Engineer: What is the target, and where does the binder sit?

Analyst: The target is an acylphosphatase-2-like protein from Bilateria. The binder, a nanobody, is modelled against its helices and an adjoining loop. All structures and outcomes here are computed, not measured.

Engineer: The target sequence is: MATGGKAESKTSVDFEVFGKVQGVFFRKNTQKTALSHGIVGWVKNTSQGTVQGQCQGTESKMKIMKEWLSKVGSKKSRIDNCDFKNERNIQSFEYRSFKITH

The starting nanobody is: AVQLQASGGGFVQPGGSLRLSCAASGFSFSIYSMGWFRQAPGKEREFVSYIYYLEDDTYYADSVKGRFTISRDNSKNTVYLQMNSLRAEDTATYYCAKYRTPRDYSSQSSIDYWGQGTQVTVSS

Numbering runs sequentially along each chain, not by an antibody scheme. What is the predicted verdict on serine 28 to tyrosine, in the binder's CDR1: tighter, looser, or the same binding?

Analyst: Tighter, and it is kept. Ser28 hydrogen-bonds to target Glu67, whereas the tyrosine lies against Lys63, Ile64 and Glu67. Covering that stretch of helix is probably worth more than the polar bond.

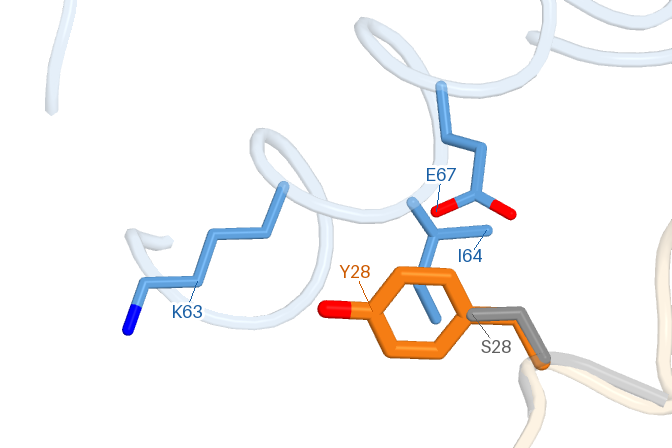
Serine 28 to tyrosine, with the old side chain gray, the new one orange, and target Lys63, Ile64 and Glu67 blue. Throughout, dashed lines are the polar contacts of just the one model drawn; only those that persist from model to model count as bonds in the text.

Engineer: Does tyrosine 53 to lysine, in CDR2, raise, lower, or preserve predicted binding?

Analyst: It lowers it. Tyr53 touches and hydrogen-bonds to target Thr33 and Trp68; lysine keeps only the bond to Thr33. Binder Tyr52 switches from target Asn29 to Trp68 and Gly73, apparently without making up for the lost ring.

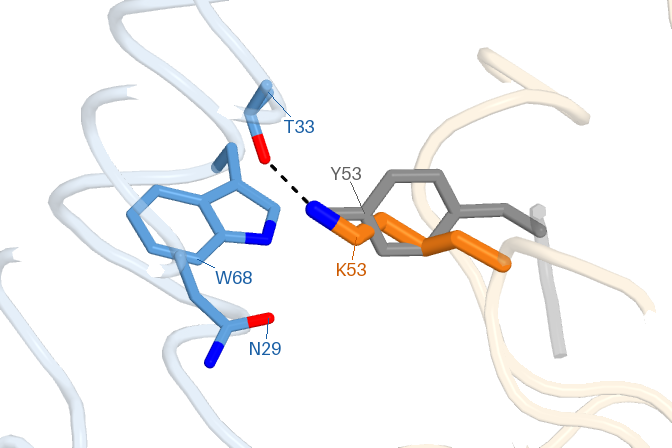
Tyrosine 53 to lysine, with target Asn29, Thr33 and Trp68.

Engineer: How does serine 33 to aspartate, in CDR1, alter recognition of the target?

Analyst: Predicted recognition improves, and the mutation stays. Neither residue makes steady target contact, so the effect looks indirect. Binder Ile31 and Thr101 now reach target Val72, and binder Arg103 pairs backbones with target Lys75, which loses its contacts with binder Tyr59 and Pro102.

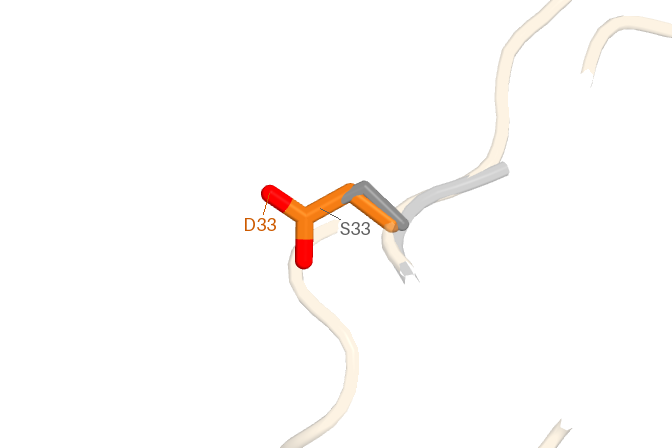
Serine 33 to aspartate, with no target residue close enough to draw.

Engineer: Is the variant with aspartate 57 to glutamate in CDR2 and threonine 101 to glycine in CDR3 worse at binding than the best design so far?

Analyst: No, it is predicted to be better, and both carry forward. The longer acid keeps the salt bridge to target Lys75. Glycine gives up threonine's packing against target Val72 and its hydrogen bonds to the Lys71 and Val72 backbone. These contacts don't explain the gain, and neither mutation can be credited alone.

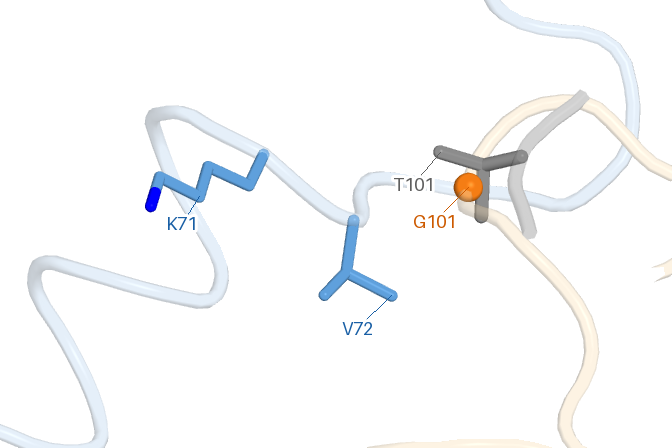
Threonine 101 to glycine, with target Lys71 and Val72.

Engineer: Say we put proline 102 to aspartate into CDR3. Gain, loss, or no real change in binding?

Analyst: A predicted loss. Proline grazes target Val72, Lys75 and Ser77; aspartate finds no steady partner, and binder Arg103 loses its hydrogen bond to the target's Gly73 backbone. Proline's rigidity may help position the loop.

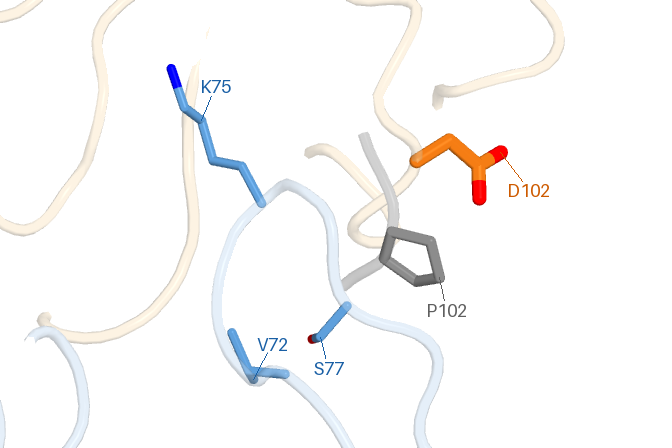
Proline 102 to aspartate, with target Val72, Lys75 and Ser77.

Engineer: Your verdict on tyrosine 52 to threonine in CDR2 with arginine 103 to glutamine in CDR3: tighter, looser, or the same?

Analyst: Looser, by prediction. Threonine drops the hydrogen bond to target Asn29. Arginine bonds to the backbone of target Gly73 and Lys75, while glutamine only brushes Lys75. Binder Glu57 also loses its salt bridge. Either mutation could be responsible.

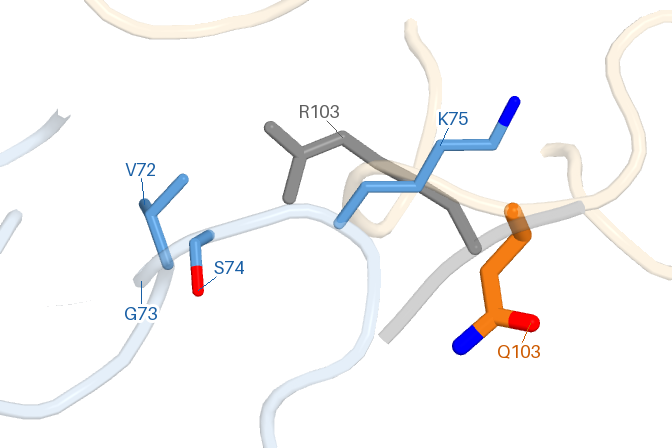
Arginine 103 to glutamine, with target Val72, Gly73, Ser74 and Lys75.

Engineer: Does tyrosine 52 to serine raise, lower, or preserve predicted binding?

Analyst: It raises it, and is kept. The bond to target Asn29 goes here too, and serine has no lasting contact, but binder Ser30 settles against target His37. Removing bulk may let the binder seat better. This hints that Gln103 hurt the previous variant, though serine is not threonine.

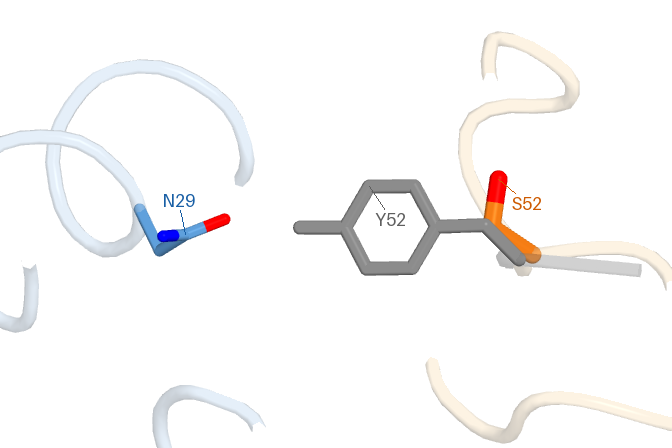
Tyrosine 52 to serine, with target Asn29.

Engineer: How do tyrosine 28 to threonine and glycine 101 to serine together alter recognition?

Analyst: Predicted recognition worsens. Threonine touches target Ile64 and hydrogen-bonds to Glu67, but lacks the ring's packing against Lys63 and Glu67. Ser101 bonds to the target's Val72 backbone, and binder Ser30 stops resting against target His37. Losing the ring is a plausible cause, but it isn't isolated.

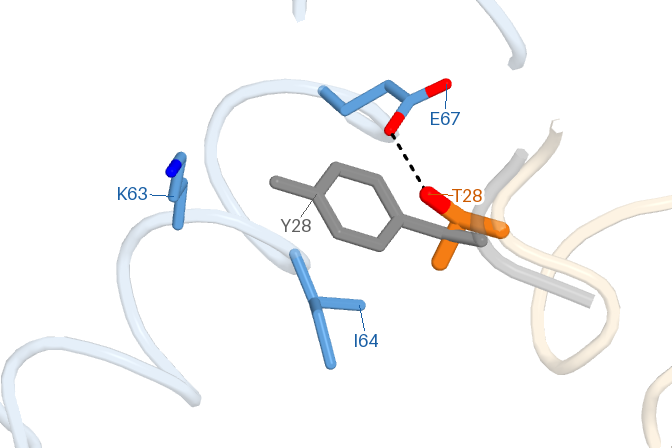
Tyrosine 28 to threonine, with target Lys63, Ile64 and Glu67.

Engineer: Is proline 102 to aspartate, now alongside binder Ser52, worse than the best design so far?

Analyst: Yes, predicted binding is worse. Proline's light contacts vanish, and binder Arg103 loses its bonds to the backbone of target Gly73 and Lys75. New contacts, including a salt bridge from binder Asp33 to target Lys75, apparently don't compensate.

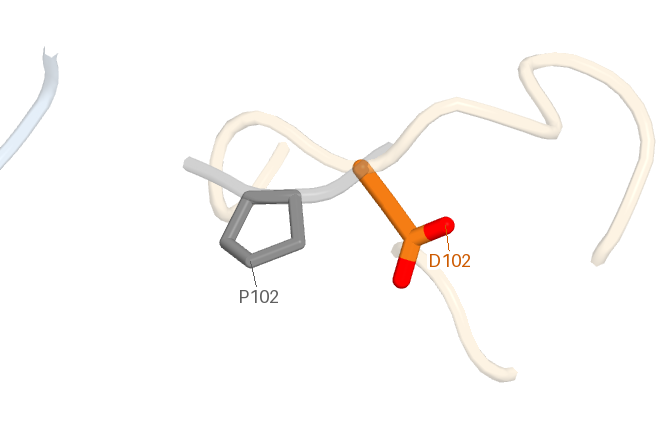
Proline 102 to aspartate, with the old binder laid onto the new pose and no target residue close enough to draw.

Engineer: Say we introduce leucine 54 to glutamine in CDR2. Gain, loss, or no real change?

Analyst: A predicted loss. Glutamine keeps leucine's contact with target Lys32 and adds a hydrogen bond to Asn29, but binder Ser30 loses its packing with target His37. A surface hydrogen bond competes with water, so it may add little.

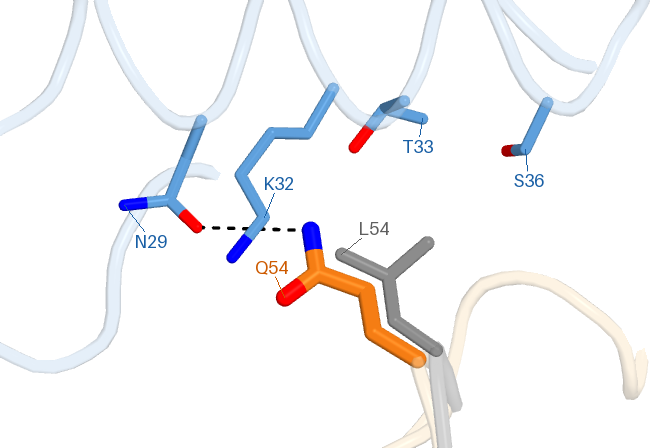
Leucine 54 to glutamine, with target Asn29, Lys32, Thr33 and Ser36.

Engineer: And isoleucine 31 to tryptophan, in CDR1: tighter, looser, or the same?

Analyst: Far looser, by prediction. Isoleucine nestles among target Ile64, Glu67, Trp68 and Val72. The variant cannot be placed reliably on the target; tryptophan is probably too large for this mostly hydrophobic hollow.

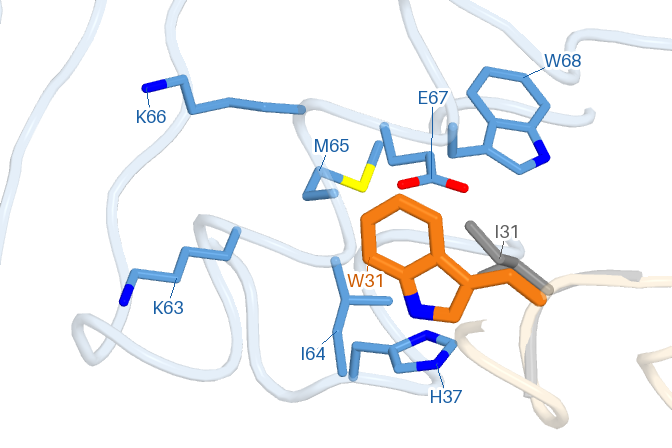
Isoleucine 31 to tryptophan, laid onto the earlier design's pose, with target residues including His37, Ile64, Glu67 and Trp68.

Engineer: Does tyrosine 50 to asparagine, in CDR2, raise, lower, or preserve predicted binding?

Analyst: It lowers it. Tyrosine hydrogen-bonds to target Lys75, and asparagine seems too short to reach. Binder Arg103 also loses its bonds to the target backbone, and binder Ile31 leaves target Val72.

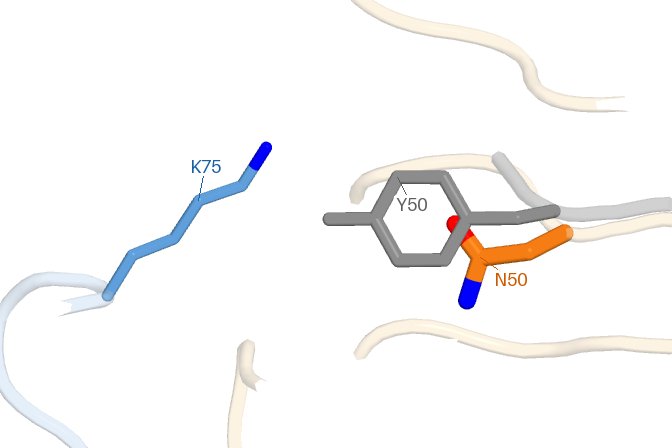
Tyrosine 50 to asparagine, with target Lys75.

Engineer: How does tyrosine 53 to asparagine alter recognition?

Analyst: Predicted recognition worsens greatly. Asparagine only skims target Trp68, giving up the hydrogen bonds to Thr33 and Trp68 and the packing against Thr33. Taken with the lysine variant, this suggests the position needs both the ring and its hydroxyl's reach.

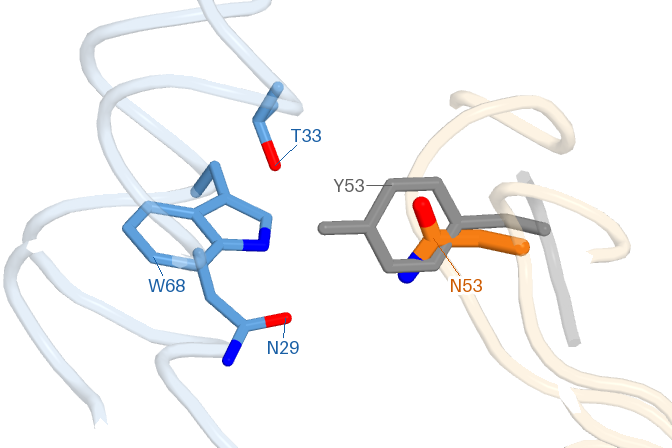
Tyrosine 53 to asparagine, with target Asn29, Thr33 and Trp68.

Engineer: Is the arginine 103 to tyrosine variant worse than the best design so far?

Analyst: Yes, it is predicted to bind worse. Tyrosine still leans on target Lys75, but the hydrogen bonds to the Gly73 and Lys75 backbone disappear. Packing alone seems insufficient here.

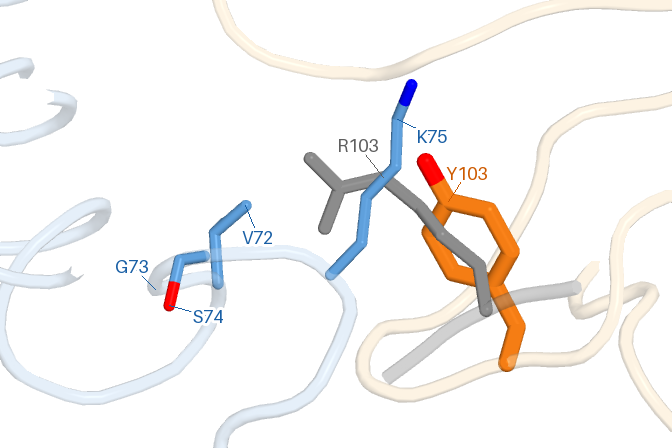
Arginine 103 to tyrosine, with target Val72, Gly73, Ser74 and Lys75.

Engineer: Say we change isoleucine 31 to arginine. Gain, loss, or no real change?

Analyst: A large predicted loss, with no dependable binding arrangement. A long, charged side chain probably cannot settle where isoleucine meets target Ile64, Trp68 and Val72.

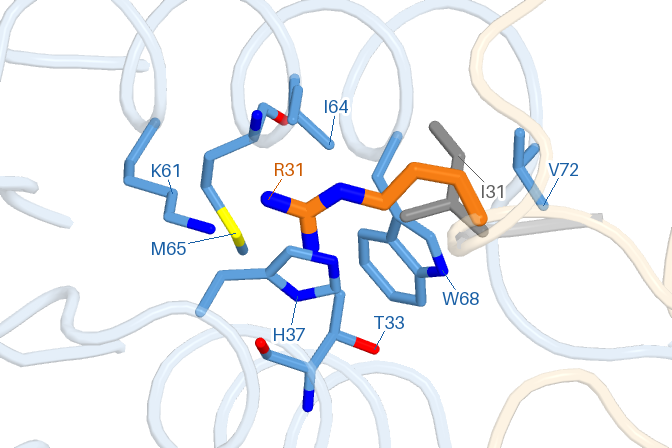
Isoleucine 31 to arginine, laid onto the earlier design's pose, with target residues including His37, Ile64, Trp68 and Val72.

Engineer: Your verdict on tyrosine 59 to proline, in CDR2: tighter, looser, or the same?

Analyst: Predicted binding is about the same, and the mutation isn't kept. Tyrosine by now hardly meets target Lys75, and proline has no steady contact, so there seems little to lose.

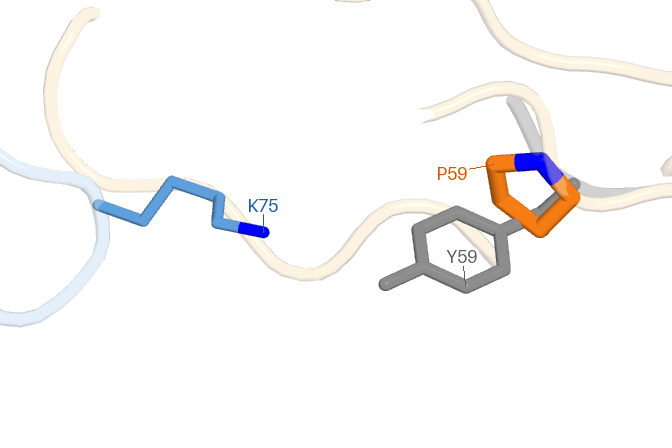
Tyrosine 59 to proline, with target Lys75.

Engineer: Does arginine 103 to aspartate raise, lower, or preserve predicted binding?

Analyst: It lowers it. An acid might seem suited to target Lys75, but aspartate only grazes it and loses arginine's bonds to the target backbone. Binder Ile31 also slips off target Val72. Every replacement at 103 loses those bonds, suggesting they matter more than complementing the lysine's charge.

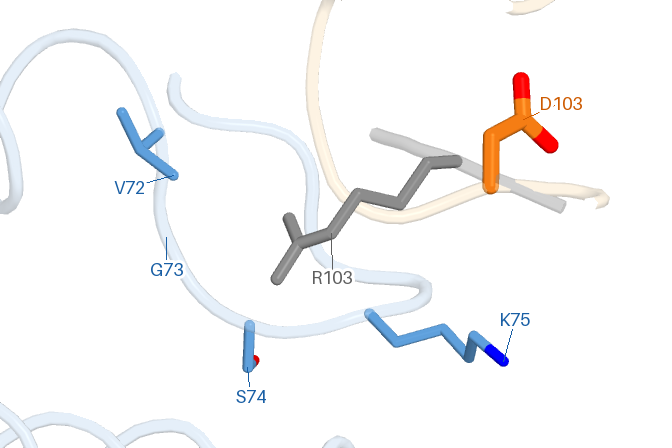
Arginine 103 to aspartate, with target Val72, Gly73, Ser74 and Lys75.

Engineer: Which design is best overall?

Analyst: The one combining serine 28 to tyrosine, serine 33 to aspartate, tyrosine 52 to serine, aspartate 57 to glutamate and threonine 101 to glycine. It is predicted to bind far better than the start, with a confidently modelled interface. Its sequence is: AVQLQASGGGFVQPGGSLRLSCAASGFYFSIYDMGWFRQAPGKEREFVSYISYLEDETYYADSVKGRFTISRDNSKNTVYLQMNSLRAEDTATYYCAKYRGPRDYSSQSSIDYWGQGTQVTVSS

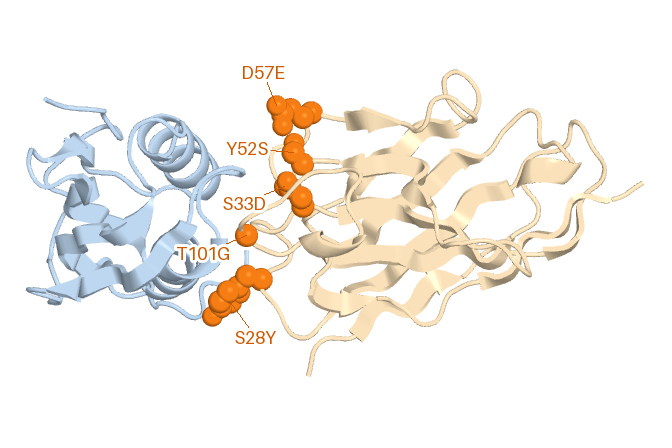
The final complex, with the target pale blue, the binder pale orange, and side chains that differ from the start as orange spheres.

Engineer: What does this target want from a binder?

Analyst: Along the target's helices, the predictions favor a compact hydrophobic isoleucine at binder position 31 and a tyrosine at 53 that bonds to target Thr33 and Trp68. Around these, they favor an aromatic ring at 28, leucine at 54 and a small serine at 52. Binder Ser30, Tyr32 and Asp56 add polar contacts with target His37, Glu67 and Lys32 respectively, though no variant tests them.

At the target's loop, they favor surrounding Lys75 with binder Tyr50, an acid at 57, and Arg103 holding the backbone, probably helped indirectly by Pro102 and Asp33. They disfavor bulk or charge at 31 and a short side chain at 53 most strongly, followed by changes such as those that detach binder Arg103 from the target's backbone.